Designing a helical minibinder against a Dictyostelium C2 domain

An arginine stood out on one strand of the target, a C2 domain-containing protein from Dictyostelium, offering a charged tip for polar partners and a long stem for nonpolar ones. The site around it spanned several strands and their adjoining loops, and the starting binder was a chain of 74 residues folded into two helices.

Target sequence: MGKDQPKQEFKFGLYQGQVYEAQDLNGKADPFVQVKAIETDGSHSKVLFKSTVKKATLTPAWNEYGKIKVKDYVNDLIVELYDEDLLKNDFIGRQVINMGRVRSGIFDELIKFEDDKNCVKGTVRIKIERN

Starting binder sequence: NSPSMAEIDAVFAQIKPVTEEMFRVRKALKRVQASGGGSERERRRAARRLRRQLRALRAQLLELRQQLEELNNQ

Predicted structure:
Amino acid sequence: MGKDQPKQEFKFGLYQGQVYEAQDLNGKADPFVQVKAIETDGSHSKVLFKSTVKKATLTPAWNEYGKIKVKDYVNDLIVELYDEDLLKNDFIGRQVINMGRVRSGIFDELIKFEDDKNCVKGTVRIKIERN
Amino acid sequence: NSPSMAEIDAVFAQIKPVTEEMFRVRKALKRVQASGGGSERERRRAARRLRRQLRALRAQLLELRQQLEELNNQ
């Protein structure tokens, strides 16, 4: 039950980023970022924050902020970078953010988004701080 | 911003125009390769010049990415 554990509220900031283009493609992307919690059983929570889509760019500048509420027992967040498509969004990469680094103070880091082969496919500056 | 984050933002500002120029040069290269305009020799020369530009821009981009990595590890 969600009421058996308290939540903490954080301000999640999403700033400038870079989407690495595919080696053989000459296109741009429509990137957006989602944030979820990793539950104790390894499953992903519902989306805690979703950025706007930045159209036609490999250098998005979101400068967006949102509130996320994270249960006290959560040890990790997962951030995901997508390219929006009309039919199906294309996954670009992900990174795990340890909540110990977040709860200890202000988290302000360049996050490297890795694909399923652990290749960096993008970077985004992310700031997380207690409300 | 912390001082290191301000430096990271400055490097992002340098990456943006390099990325945009790479996109523009790639479009020009595709146009030269697809058009059939001019002589074969002229098309090959133009393509070689554009490929040299892309290599230089990619080297510049990789250096800027390395700078981001170094700043992030401070």
């Amino acid at each position: 039950m969600g009421k058996d554990q308290p939540k903490q509220e954080f301000k999640f900031g999403l700033y400038q980023g870079q989407v690495y283009e595919a080696q053989d493609l000459n296109g741009k992307a429509d990137p957006f970022v989602q944030v979820k919690a990793i539950e104790t059983d390894g499953s992903h929570s519902k989306v805690l924050f979703k950025s706007t889509v930045k159209k036609a760019t490999l250098t998005p500048a979101w400068n967006e902020y949102g509130k996320i509420k994270v249960k006290d027992y959560v040890n990790d967040l997962i951030v995901e970078l997508y390219d929006e498509d009309l039919l199906k969004n294309d996954f670009i990469g992900r990174q795990v953010i340890n909540m110990g680094r977040v709860r200890s103070g202000i988290f302000d880091e360049l996050i490297k988004f890795e694909d399923d082969k652990n290749c960096v496919k993008g970077t985004v500056r992310i700031k997380i701080e207690r409300n | 911003n912390s001082p290191s984050m301000a430096e990271i933002d400055a490097v992002f500002a340098q990456i943006k125009p390099v990325t945009e120029e790479m996109f523009r040069v790639r479009k020009a290269l595709k146009r030269v390769q697809a058009s059939g305009g001019g002589s074969e020799r002229e098309r090959r020369r133009a393509a070689r010049r554009l490929r040299r530009q892309l290599r230089a821009l990619r080297a510049q981009l990789l250096e800027l990415r390395q700078q981001l990595e170094e700043l992030n590890n401070q």

That arginine, target Arg125, met binder Asn1, Met5 and Asp9. From there the binder's first helix ran across the strands toward the loops, while its second helix lay against target Gln18, Tyr20, Leu110 and Lys112. All structures and binding outcomes described here were computed, and none came from an experiment. Each step made one or more replacements in the current lead, meaning the best binder up to that point.

Step 1. R65M replaced binder Arg65, in the second helix, which hydrogen-bonded to target Gln18 and rested against target Tyr20. The predicted interface after this replacement was far less stable, and the starting design remained the current lead. The variant could not be placed reliably on the target. Methionine keeps a long, flexible chain but lacks the charged, hydrogen-bonding tip, which may have mattered in the setting of the starting sequence.

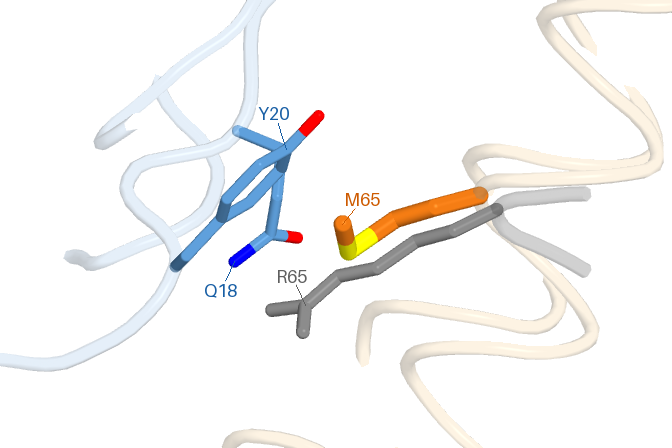
R65M beside target Gln18 and Tyr20, with the old side chain in gray, the new one in orange and target residues in blue. Dashes in these pictures mark polar contacts in a single prediction; some don't hold up in repeat predictions, and the text doesn't count them.

Step 2. R65E reversed the charge of the same binder arginine, the partner of target Gln18 and Tyr20. The binder's modelled grip was thereby greatly loosened, and the replacement was dropped. No dependable bound arrangement emerged. Glutamate is shorter than arginine, and it may also have been repelled by the nearby target Glu21.

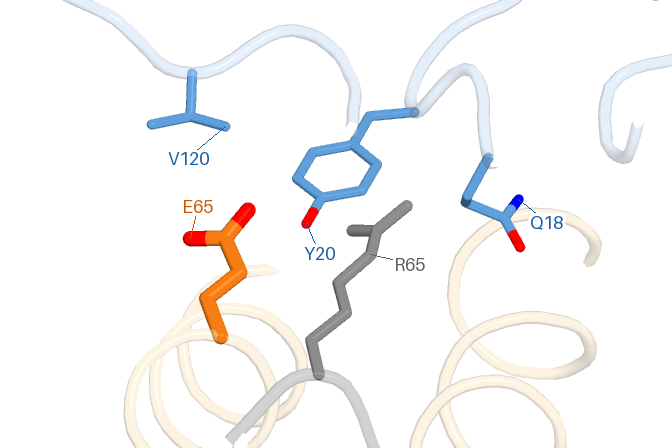
R65E with target Gln18, Tyr20 and Val120.

Step 3. L61F enlarged binder Leu61, a second-helix residue that only grazed target Gln18. The variant was predicted to bind far worse and was set aside. Its position on the target was uncertain, so there were no new contacts to examine. Possibly the rigid aromatic ring crowded the interface or disturbed the fit between the two helices.

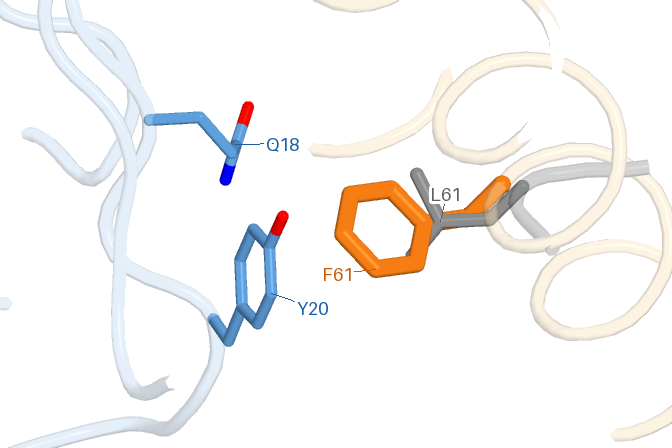
L61F near target Gln18 and Tyr20.

Step 4. D9E lengthened binder Asp9, in the first helix, which formed a salt bridge with target Arg125. The computed interface was about as stable as before, so the current lead kept aspartate. Glutamate made the same bridge, while binder Glu69 stopped packing against target Lys112. The charge pair apparently tolerated either length of acid.

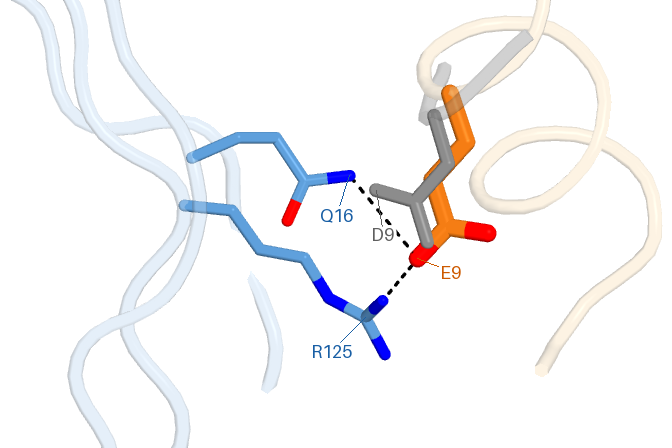
D9E with target Gln16 and Arg125.

Step 5. A13D put an acid in place of binder Ala13, a first-helix residue with no lasting target contact. The predicted grip was thereby tightened, and this variant became the current lead. Binder Asp13 hydrogen-bonded to target Gln16, whose amide is a natural donor for a carboxylate. The new bond probably outweighed the packing lost elsewhere, that of binder Leu68 on target Leu110 and of binder Glu69 on target Lys112.

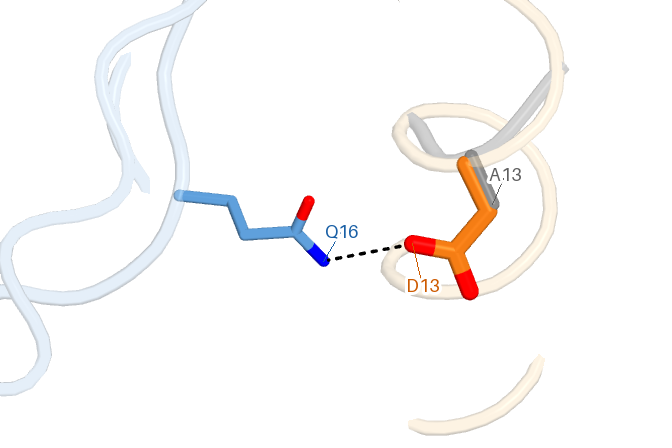
A13D beside target Gln16.

Step 6. R41S shortened binder Arg41, in the second helix, which did not steadily touch the target. The variant was expected to bind about equally and was not retained. Serine made no steady contact either. Elsewhere, binder Asp9 gained a backbone hydrogen bond with target Gln16 and binder Phe12 settled against target Gln18, without evident benefit.

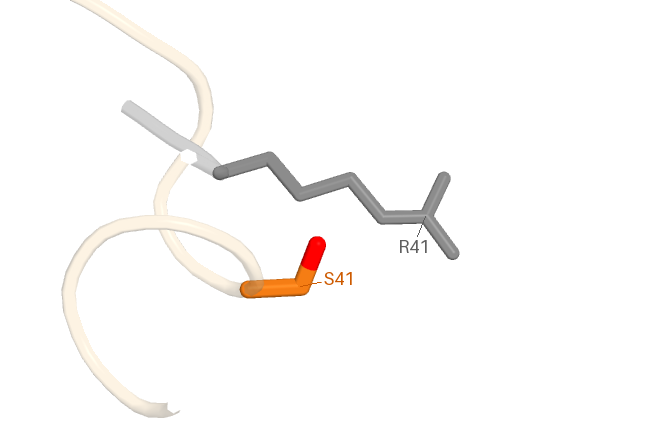
R41S, with no target residue near enough to draw.

Step 7. R26Y exchanged binder Arg26, in the first helix, which formed a salt bridge with target Glu21 and lay against both that residue and target Leu25. The modelled interface was more stable afterward, and the replacement joined A13D in the current lead. Binder Tyr26 hydrogen-bonded to the backbone of target Asp24 and pressed against target Asp24 and Leu25. Binder Met22 also came to rest on target Glu21 and Leu25, and binder Phe12 on target Gln18. A broad ring with a polar tip seemed to suit this loop well enough to repay the lost salt bridge.

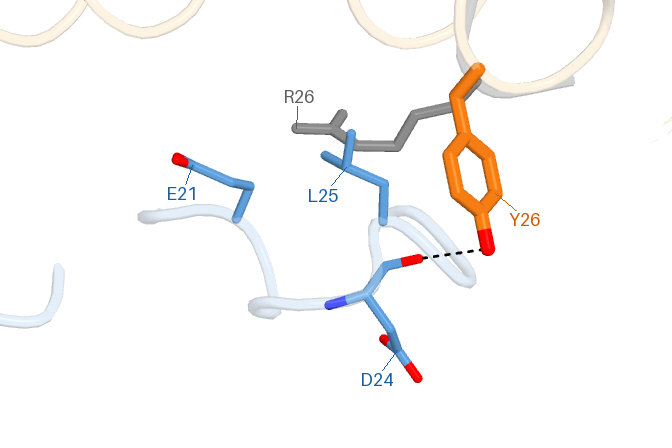
R26Y with target Glu21, Asp24 and Leu25.

Step 8. S35D added a charge at binder Ser35, a loop residue with no persistent target partner. The computed grip stayed much as it was, and the current lead was unchanged. Aspartate found no partner either, presumably because this loop lay too far from the site.

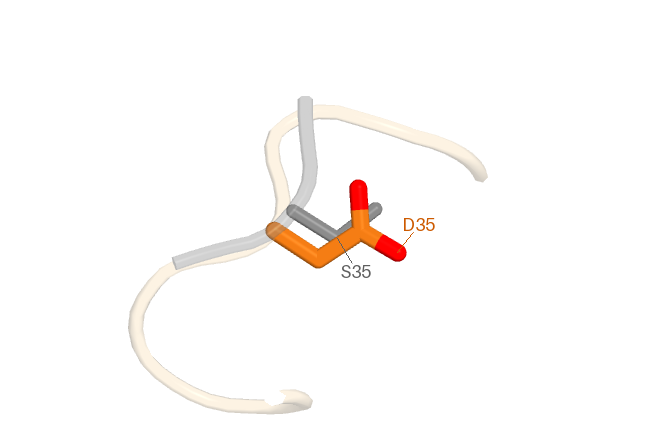
S35D, with no target residue close enough to appear.

Step 9. N72K replaced binder Asn72, near the end of the second helix, where it leaned on target Leu110. The variant was predicted to bind far worse and was discarded. No trustworthy complex was obtained. One possible cause was that lysine brought a long, positively charged side chain close to the like charge of target Lys112.

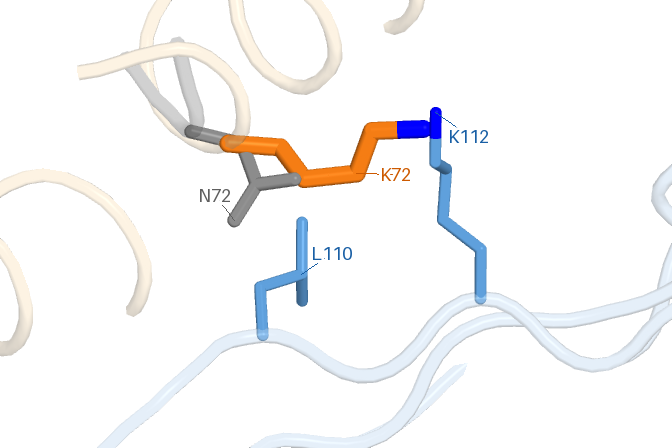
N72K overlaid on the earlier design's pose, with target Leu110 and Lys112.

Step 10. R58L put a nonpolar residue in place of binder Arg58, in the second helix, which formed a salt bridge with target Glu21. The predicted interface was much less stable, so arginine stayed. The variant had no well-defined position on the target. Leucine cannot pair with a carboxylate, and since R26Y had already removed another bridge to target Glu21, this one may have been especially important.

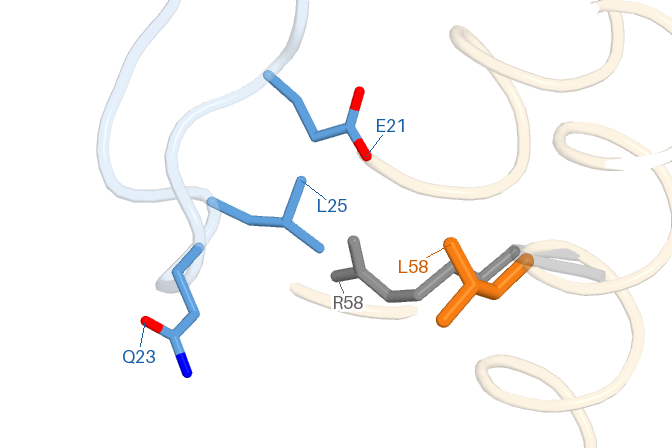
R58L overlaid on the earlier design's pose, with target Glu21, Gln23 and Leu25.

Step 11. K16R kept the positive charge of binder Lys16, a first-helix residue lying against target Thr59, but changed its shape. The modelled grip was tightened, and the replacement was carried forward with A13D/R26Y. Binder Arg16 preserved the packing and added hydrogen bonds to target Gln16 and to both the side chain and backbone of target Thr59. The gain likely came from the flat guanidinium group, which can spread its hydrogen bonds over a wider span than lysine's amine.

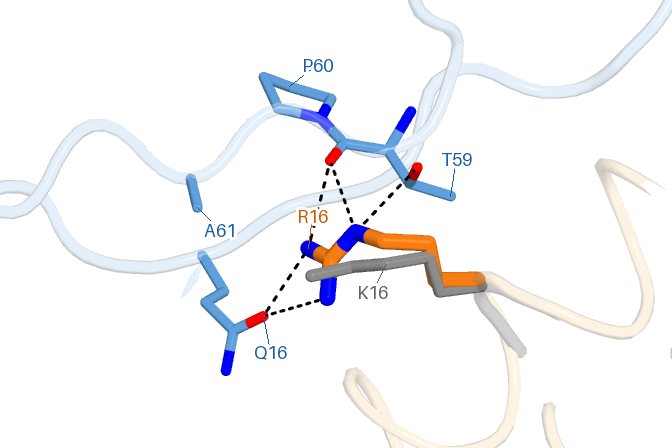
K16R with target Gln16, Thr59, Pro60 and Ala61.

Step 12. N72S shortened binder Asn72, which in the current lead touched target Leu110 and hydrogen-bonded to its backbone. The variant was expected to bind about equally and was not adopted. Serine kept the packing without the hydrogen bond, while binder Arg58 gained a bond to the backbone of target Gln23. The asparagine's own bond thus appeared dispensable.

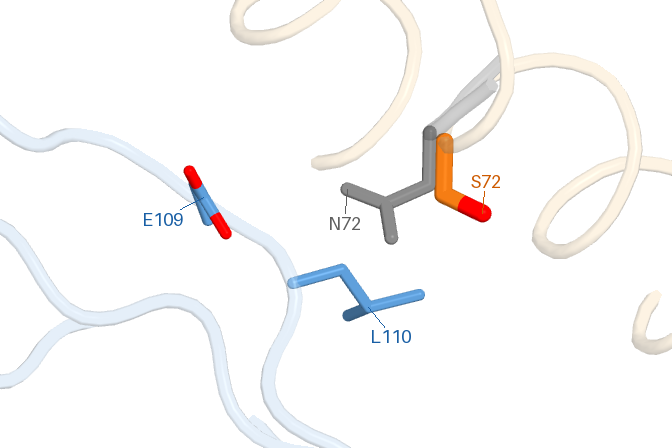
N72S beside target Glu109 and Leu110.

Step 13. I15M/F23A/R65M altered both helices at once. In the first, binder Ile15 only brushed target Gln18 and Thr59, while binder Phe23 lay across target Leu25, Gly27, Lys28 and Leu58. In the second, binder Arg65 hydrogen-bonded to target Gln18, rested on target Tyr20 and formed a salt bridge with target Glu21. The computed interface was more stable afterward, and all three replacements entered the current lead. Binder Met15 packed against target Gln18, binder Met65 covered target Gln18 and Tyr20, and binder Ala23 just reached target Gly27. Binder Thr19 gained a hydrogen bond to target Thr59, and binder Tyr26 gained contact with target Asn26. In exchange, binder Arg16 lost its bond to the side chain of target Thr59, binder Met22 left target Leu25, and binder Tyr26 lost its bond to the backbone of target Asp24. R65M alone had been very damaging in step 1, so its effect evidently depended on the surrounding sequence. Perhaps the smaller residue at binder position 23 let the helices resettle with both methionines around target Gln18, but no single replacement could be credited.

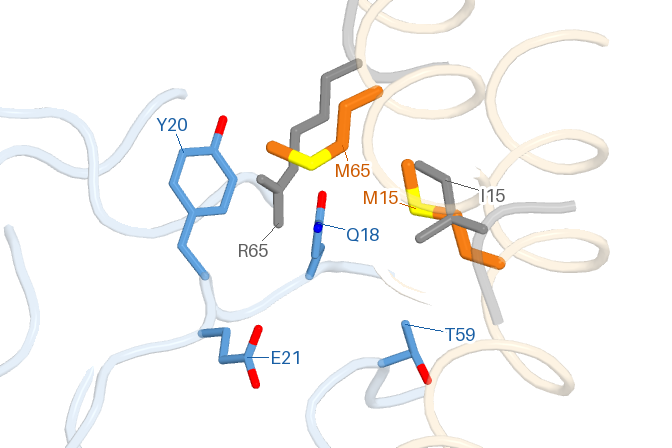
R65M and I15M with target Gln18, Tyr20, Glu21 and Thr59.

Step 14. E69Q removed the charge from binder Glu69, in the second helix, which formed a salt bridge with target Lys112. The predicted grip was essentially unchanged, and glutamate was kept. Glutamine hydrogen-bonded to the same lysine, suggesting that a neutral polar partner was enough here.

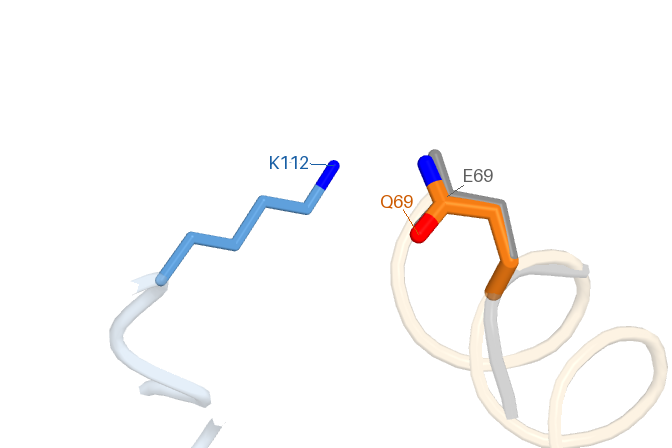
E69Q beside target Lys112.

Step 15. N72D turned binder Asn72, still against target Leu110, into an acid of similar size. The variant was computed to bind about equally, leaving the current lead in place. Aspartate maintained the contact. Its tolerance suggested that the trouble in step 9 lay in lysine's length or positive sign, and not in charge as such.

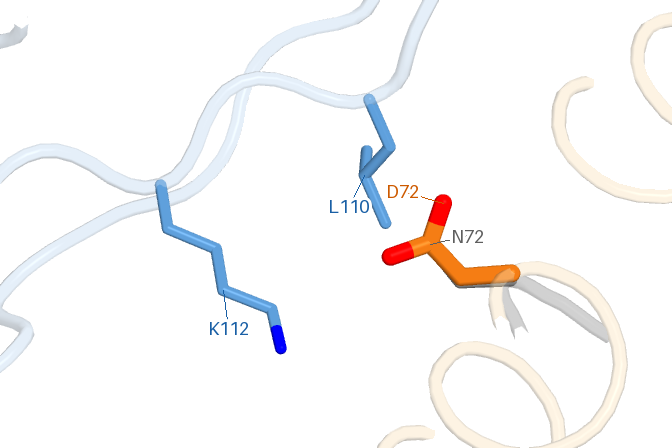
N72D with target Leu110 and Lys112.

Step 16. I8E introduced an acid at binder Ile8, a first-helix residue that sat against target Leu110. The modelled interface was far less stable, and the replacement was rejected. No reliable placement was found. The likely cost was the exchange of a hydrophobic contact for a carboxylate, which would have to shed water beside a leucine that could offer nothing in return.

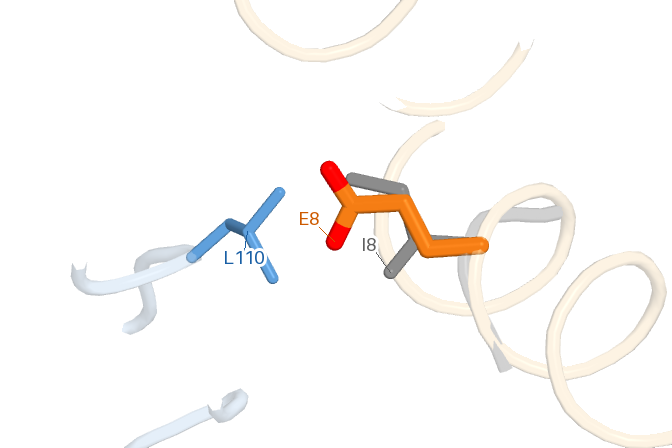
I8E overlaid on the earlier design's pose, with target Leu110.

Step 17. N72G removed the side chain with which binder Asn72 touched target Leu110. The expected grip remained about the same, and asparagine was retained. Glycine made only glancing contact with the leucine, which implied that the side chain at this position contributed little.

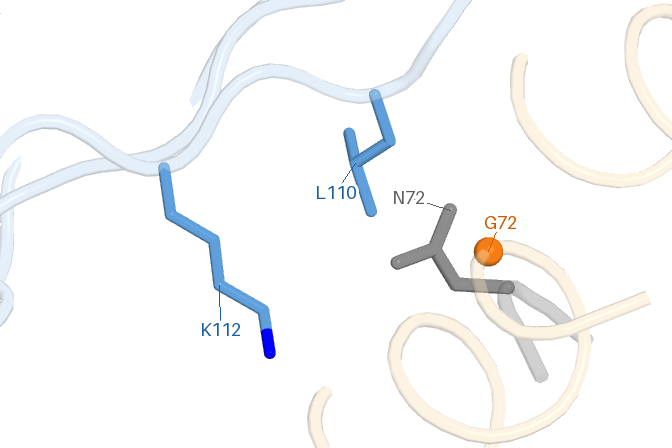
N72G with target Leu110 and Lys112.

Step 18. F12H changed the ring of binder Phe12, in the first helix, which lay over target Gln16, Gly17 and Leu110. The variant was predicted to bind far worse, so phenylalanine stayed. Its bound arrangement could not be established. A glycine in a strand leaves room for a flat nonpolar ring, and the smaller, more polar histidine probably filled that space beside the leucine poorly.

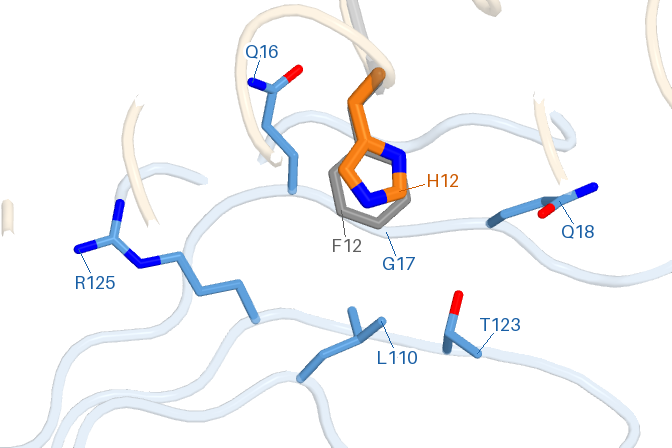
F12H with target Gln16, Gly17, Gln18, Leu110, Thr123 and Arg125.

The best design overall was the one reached in step 13, carrying A13D/I15M/K16R/F23A/R26Y/R65M. It was predicted to bind far better than the starting binder, and its interface was modelled with confidence.

Final binder sequence: NSPSMAEIDAVFDQMRPVTEEMARVYKALKRVQASGGGSERERRRAARRLRRQLRALRAQLLELMQQLEELNNQ

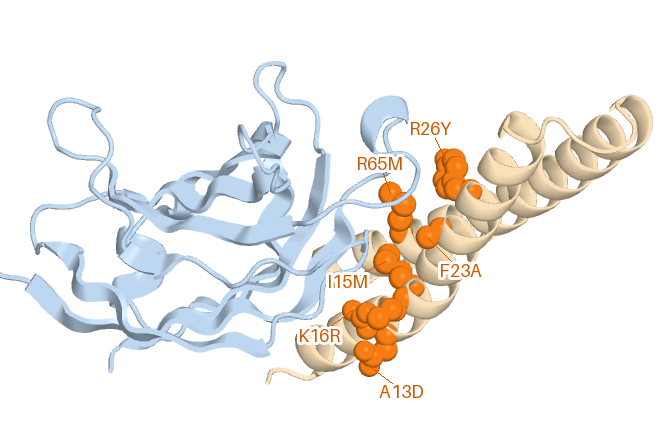
The whole final complex, with the target in pale blue, the binder in pale orange and the side chains that differ from the start as orange spheres.

Taken together, the predictions favored a nonpolar anchor on the target's strands, with binder Ile8 against target Leu110 and binder Phe12 over target Gln16, Gly17 and Leu110. Beside it, binder Met5 and an acid of either length at binder position 9 engaged target Arg125. Hydrogen-bonding side chains were favored next along the helix, with binder Asp13 and Arg16 addressing target Gln16, and binder Arg16 and Thr19 addressing target Thr59. The loop bearing target Glu21 was best served by tyrosine at binder position 26 and arginine at binder position 58. Methionines at binder positions 15 and 65 suited target Gln18 and Tyr20, but were favored only as a set with binder Ala23.

The predictions disfavored a charged or more polar residue in the anchor, phenylalanine at binder position 61, loss of the salt bridge from binder Arg58, and replacing binder Arg65 alone in the starting design. They allowed glutamate or glutamine at binder position 69, and small or acidic residues, but not lysine, at binder position 72. Replacements at binder positions 35 and 41, away from the target, offered no predicted gain.